The target is a bacterial nuclear transport factor 2 family protein.

Target sequence: MNVNQRTVSANEYKNVTEAATKYVEALRTGNVDMLSDVFHKDCVTYGTVNGELMGGASNPTADFIQNYGKSPEIIFHIDILDITPTTAVVRIVMEKDAVGSDCNDYLSFIKLDKRWAVISKIFHQFEK

Starting nanobody, numbered sequentially along its chain: QVQLVESGGGMVQPGGSLRLSCAASGFPIKRYIMSWVRRAPGKGPEWVSTIKPKGDTTSYADSVKGRFTISRDNAKNTLYLQMNSLKPEDTALYYCTAYQGYWFNPEDLKYDYWGQGTQVTVSS

Computed backbone of the complex, before any changes:
Amino acid sequence: MNVNQRTVSANEYKNVTEAATKYVEALRTGNVDMLSDVFHKDCVTYGTVNGELMGGASNPTADFIQNYGKSPEIIFHIDILDITPTTAVVRIVMEKDAVGSDCNDYLSFIKLDKRWAVISKIFHQFEK
Amino acid sequence: QVQLVESGGGMVQPGGSLRLSCAASGFPIKRYIMSWVRRAPGKGPEWVSTIKPKGDTTSYADSVKGRFTISRDNAKNTLYLQMNSLKPEDTALYYCTAYQGYWFNPEDLKYDYWGQGTQVTVSS
């Protein structure tokens, strides 16, 4: 083994960024079907609402879109916080969703069958 | 200013019917999940029913399924609860509530806005 070999290609950084962008695009356009391209069926979501832990084996993004519509004014920034050949942690800074909320999302990605999919999400919703 | 005002409560005999209304002002209910919550004498609050913003999805506590119907009129900014086959155990102060946000679990009883409540009393 050559100990000085690149373990994660620049293209994998691009692939993770594109997957995270699809999540934001689903919110921006109100396209619930795009979520299945990004989120694993077993994804869990947790966060705090008014200081209390919320979450479980569910992804509320589809319900959010169905309830409140598209978020065409979203402003966002994506940071890859860490990446390995099969895992990634991504922070998404988002502002101005459909209900006027600002959120930071922390997405844990896993690579399965050459596709990056979100397996867990932690969120922080800021006060309006 | 945001306000939810319930009406339509009163006294009724077992088996009777009542229709509660909740008039909202200061915000459009069409962008909110709306719920009814009740508080029976000497007890904590209990979720009764929820209706999603478009009116296409409703849910009910087991204790009221088949007897209560939640509805909304977004054009009139009003929420309703039709209560049929009323029982003494339905006696409670009934609150109108509104929620808007990423995560929603009705039984957590964490709502953005609450009305003052309207009293329903079911007694012989």

All structures and effects on binding described here are computed, not measured.

Is binding impaired by Q100F and Y102F together?

Yes, it is predicted to be impaired. Both changes make the binder's CDR3 loop more hydrophobic. Neither the starting design nor this candidate can be placed reliably on the target, so contacts cannot explain the loss. The starting design remains the running best.

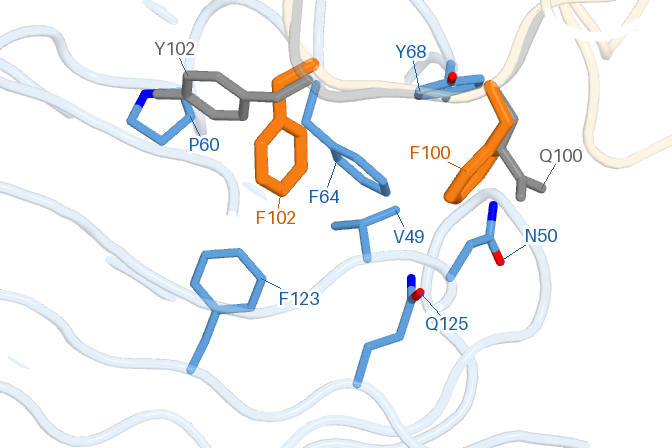
Q100F and Y102F near target Val49, Phe64 and Tyr68, with the old binder laid onto the new pose, old side chains gray, new ones orange and target residues blue. Here and below, any dashes link polar atoms that lie close in one sampled model; the description keeps to bonds found in a majority of the models.

May I ask whether R31Y is bad news for binding?

Yes, the prediction is bad news. An aromatic ring replaces a positive charge in CDR1, but the binder's position stays uncertain and offers no explanation. The change is not kept.

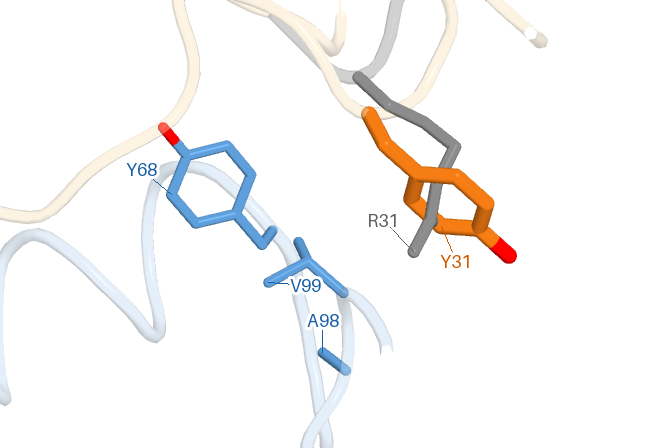
R31Y with target Tyr68, Ala98 and Val99.

Does the candidate with R31Y and N105D retain less affinity than the running best?

Yes, it is expected to retain less. Pairing the CDR1 tyrosine with a negative charge in CDR3 still yields no trustworthy interface to interpret, and both changes are dropped.

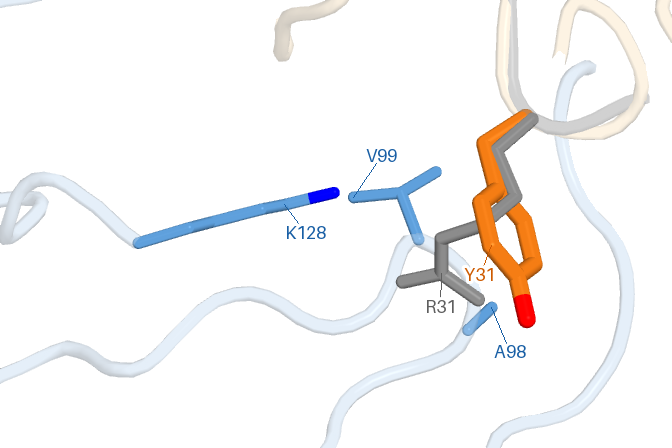
R31Y near target Ala98, Val99 and Lys128, with the old binder laid onto the new pose.

Would K110T make the binder better?

Probably not; it looks worse in the prediction. A long, positive CDR3 side chain becomes short and neutral. With no dependable pose before or after, the cause is unclear, and the binder keeps Lys110.

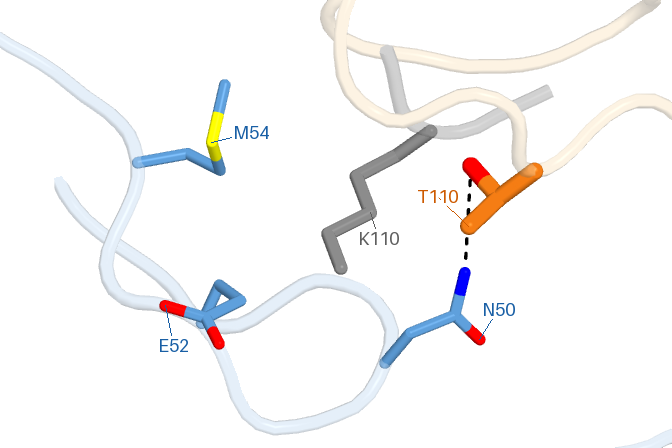
K110T with target Asn50, Glu52 and Met54.

What do R31Y and W103K together do to affinity for the target?

They raise the predicted affinity, and this candidate becomes the running best. The binder now has a well-defined place on the target. Its Tyr31 rests against target Ala98, Val99 and Gly100, while Lys103 in CDR3 forms a salt bridge with Asp63 on a target helix.

Since R31Y alone fares worse, W103K appears to make the difference, plausibly by replacing a bulky ring with a complementary charge. Whether it needs the tyrosine is not tested here.

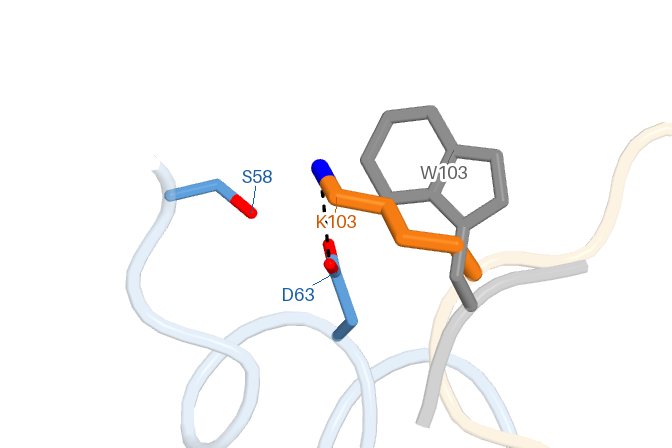
W103K near target Ser58 and Asp63, with the old binder laid onto the new pose.

Is binding impaired by combining G55E, Q100F and Y102F?

Not at all; predicted binding is greatly enhanced, and all three are carried forward. Binder Gln100 lies against target Tyr68 and Val99, and Phe100 adds target Val49. Binder Phe102 keeps the tyrosine's contacts with target Pro60, Phe64 and Phe123 and its backbone hydrogen bond to Asn67, and also reaches target Met54.

In CDR2, position 55 makes no lasting contact as either glycine or glutamate. Nearby, binder Lys52 goes from touching target Asn67 to hydrogen bonding with it, and binder Lys54 gains contact with target Gln66 and a backbone-to-backbone hydrogen bond with Asn67.

The phenylalanines plausibly suit this largely hydrophobic patch, but no single change can take the credit. The same pair does worse in the starting design, so its value seems to depend on the rest of the binder.

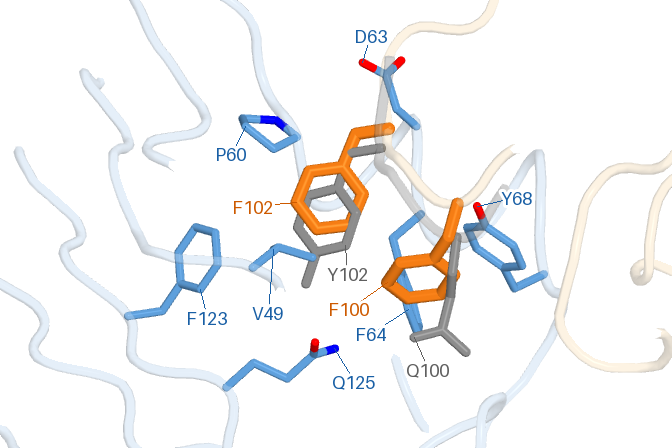
Q100F and Y102F with target Val49, Pro60, Phe64, Tyr68 and Phe123.

Are Y31R and Y99F, if you don't mind my asking, bad news for binding?

No, the predicted news is neither good nor bad. Binder Arg31 touches target Val99 as the tyrosine does, and adds a hydrogen bond to its backbone. In CDR3, position 99 only grazes target Tyr68 with either ring. These similar contacts may explain the similar result, and the running best stays as it is.

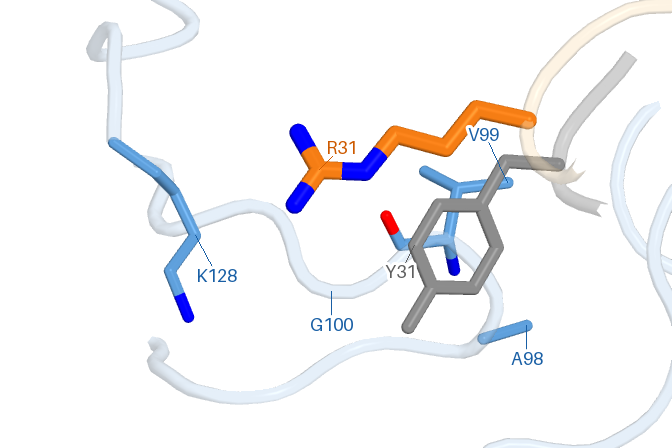
Y31R with target Ala98, Val99 and Gly100.

Does the G101A candidate retain less affinity than the running best?

Yes, it is predicted to retain far less. Binder Gly101, between the CDR3 phenylalanines, hydrogen bonds through its backbone to target Asn67 and Tyr68. With alanine, the binder can no longer be placed reliably. There may be no room for a methyl group, or the loop may need a backbone shape that favors glycine. Gly101 stays.

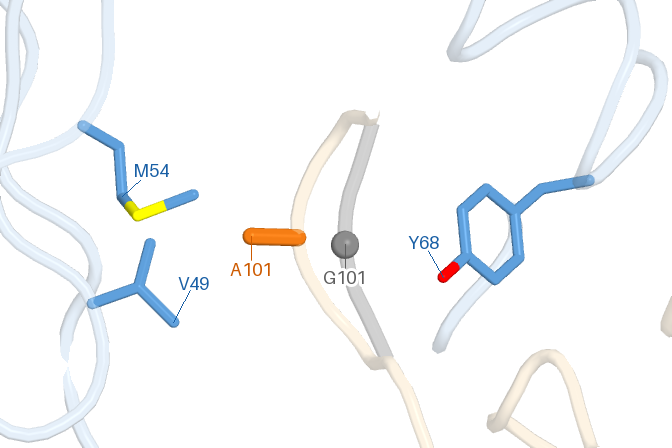
G101A with target Val49, Met54 and Tyr68.

Would D112N make the binder better?

Probably, yes; it is predicted to be better and joins the running best. In CDR3, Asp112 has no stable contact, whereas Asn112 hydrogen bonds to target Glu52. A likely reason is that the neutral amide can donate a hydrogen bond to an acid that aspartate would repel.

The surroundings adjust too. Binder Tyr31 gains contact with target Gly100, and binder Tyr32 hydrogen bonds to target Asn50. Binder Phe100 trades target Tyr68 and Val99 for Asn50, while binder Gly101 loses its bond to target Asn67.

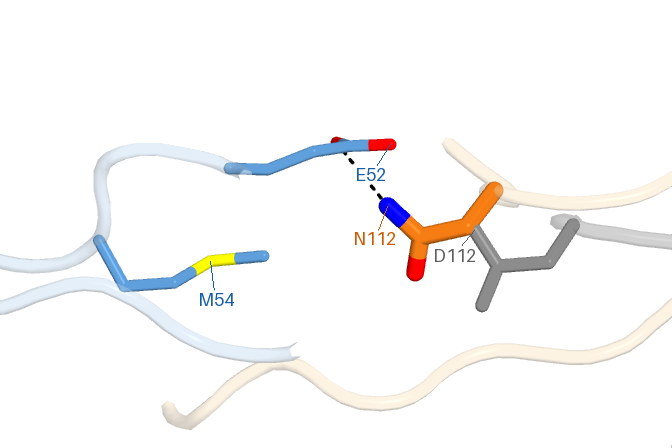
D112N with target Glu52 and Met54.

Please excuse the basic question, but what do F102R and Y113N do to affinity?

They sharply reduce the computed affinity, and neither CDR3 change is kept. Binder Arg102 still meets target Pro60, Phe64 and Asn67, but loses Val49, Met54 and Phe123 and brings its positive charge close to target Lys121. Binder Asn113 lacks the tyrosine's faint touch on target Asn50, and binder Tyr31, Tyr32 and Phe100 also lose contacts.

A charge in a hydrophobic patch, near a like charge, is the likelier culprit, though the two changes are not tested separately.

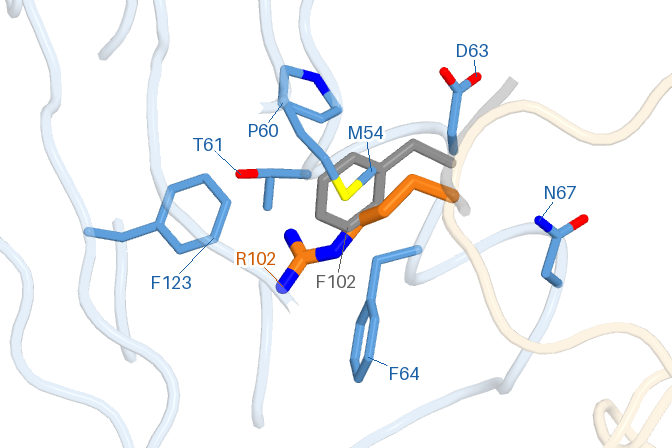
F102R with target Met54, Pro60, Phe64 and Phe123.

Is binding impaired by Y32R, F100A and K103R together?

Yes, modelled binding is impaired, so the running best stands. In CDR1, Arg32 loses the tyrosine's hydrogen bond to target Asn50. Binder Phe100 presses against target Val49, Asn50, Glu52 and Met54, whereas the small Ala100 merely brushes the surface.

Binder Arg103 does gain a salt bridge to target Asp63, which Lys103 by now hardly reaches, and a hydrogen bond to target Ser58. The losses seem to outweigh that gain, but the three effects cannot be separated.

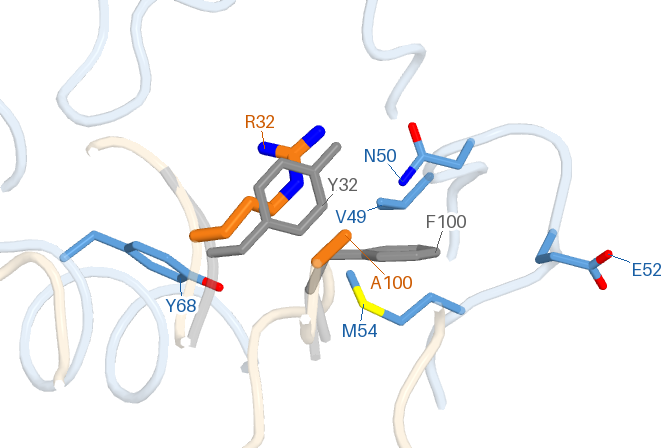
F100A and Y32R with target Val49, Asn50, Glu52, Met54 and Tyr68.

May I ask whether K54Y with Y99M is bad news for binding?

Yes, it is predicted to be very bad news, and both are discarded. Binder Lys54 in CDR2 lies along target Gln66, Tyr68 and Gly69 and pairs its backbone with that of Asn67, while binder Tyr99 only skims target Tyr68. The candidate has no reliable pose. A bulky ring may disturb the CDR2 fit, or Tyr99 may support the shape of CDR3; either change could be responsible.

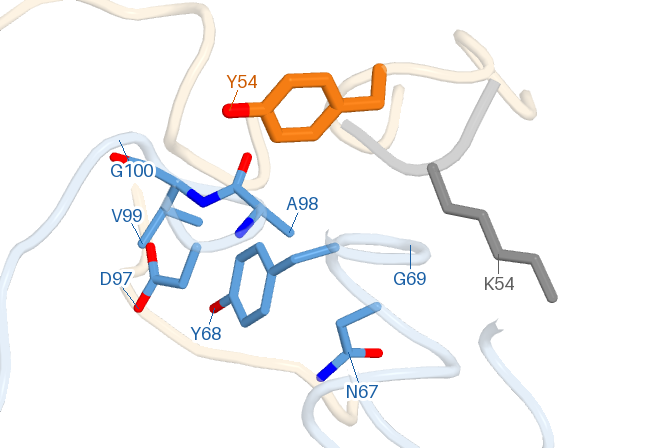
K54Y near target Asn67, Tyr68 and Gly69, with the candidate laid onto the earlier design's pose.

Does the P53M candidate retain less affinity than the running best?

Yes, its expected affinity is far lower. Binder Pro53 sits against target Tyr68, and with methionine the binder's placement becomes uncertain. Methionine is also nonpolar, so what matters may be proline's compact ring and its restraint on the CDR2 backbone. Proline stays.

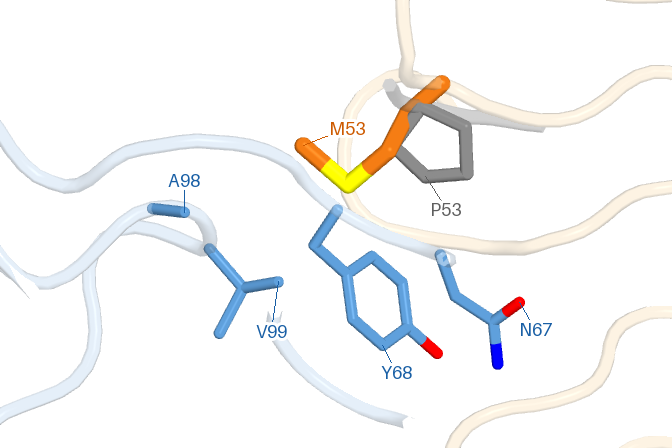
P53M with target Asn67, Tyr68, Ala98 and Val99.

Would K103E make the binder better?

Probably not; its predicted binding looks worse, and lysine is retained. Binder Lys103 makes only glancing contact with target Asp63. Glu103 forms a backbone hydrogen bond to that residue, but puts one acid near another, which is probably unfavorable.

Elsewhere, binder Phe100 moves from target Asn50 and Glu52 back to Tyr68 and Val99. Binder Gly101 regains its bond to target Asn67, and binder Tyr32 loses its bond to target Asn50.

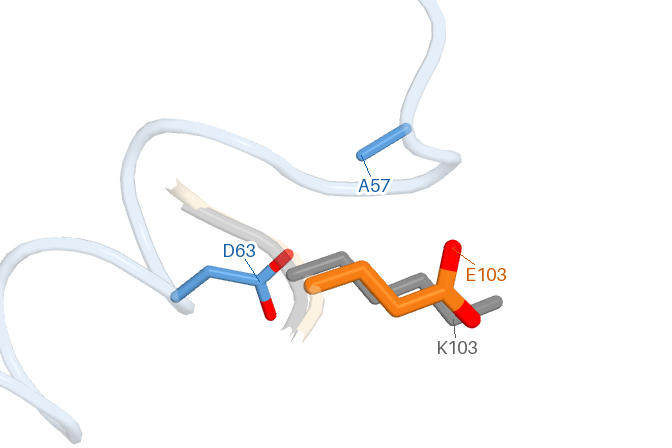
K103E with target Ala57 and Asp63.

What does P53E do to affinity for the target?

It greatly reduces the predicted affinity and is not kept. The binder gives up the proline that rests on target Tyr68, and no dependable pose remains. Charged glutamate and nonpolar methionine both fare badly here, which suggests that the problem is losing proline itself.

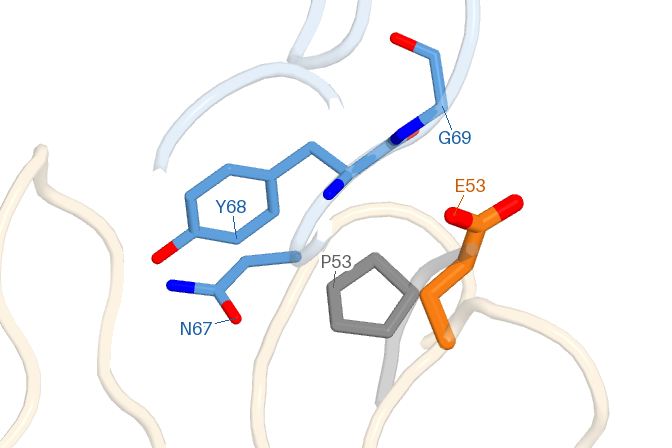
P53E with target Asn67, Tyr68 and Gly69.

The best design overall carries R31Y, G55E, Q100F, Y102F, W103K and D112N. It is predicted to bind far better than the starting design, with a confidently modelled interface.

Final sequence: QVQLVESGGGMVQPGGSLRLSCAASGFPIKYYIMSWVRRAPGKGPEWVSTIKPKEDTTSYADSVKGRFTISRDNAKNTLYLQMNSLKPEDTALYYCTAYFGFKFNPEDLKYNYWGQGTQVTVSS

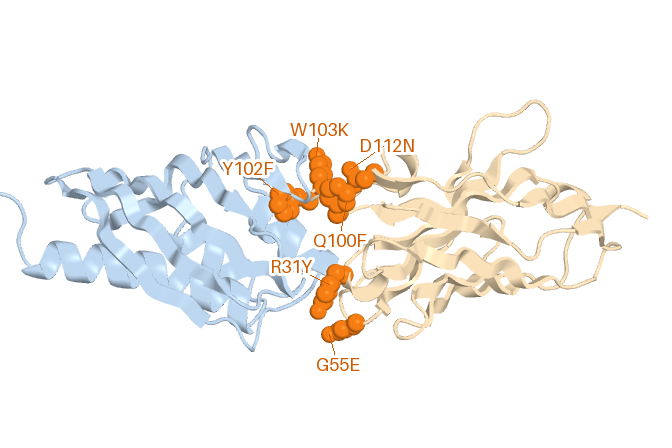
The whole final complex, with the target pale blue, the binder pale orange and the side chains that differ from the start as orange spheres.

What does this target want from a binder?

The predictions favor a CDR3 with two hydrophobic rings flanking a glycine. Binder Phe100 covers target Val49, Asn50, Glu52 and Met54, and binder Phe102 meets target Val49, Met54, Pro60, Phe64 and Phe123. The backbones of binder Gly101 and Phe102 hydrogen bond to target Tyr68 and Asn67, respectively. Binder Ile33, Lys52, Pro53 and Lys54 hold that same stretch of target helix, with proline favored at 53.

Around this core, the predictions favor a neutral amide at binder position 112, facing target Glu52, and lysine over glutamate or tryptophan at 103, near target Asp63. Binder Tyr32 supplies a hydrogen bond to target Asn50, while binder position 31 appears to accept tyrosine or arginine once the interface is established.

The clearest things to avoid are replacing binder Gly101 or Pro53 and placing acids at 103 or 112. On weaker evidence, from combined changes, the predictions also disfavor a positive charge at binder position 102, a small side chain at 100, arginine at 32 and tyrosine at 54.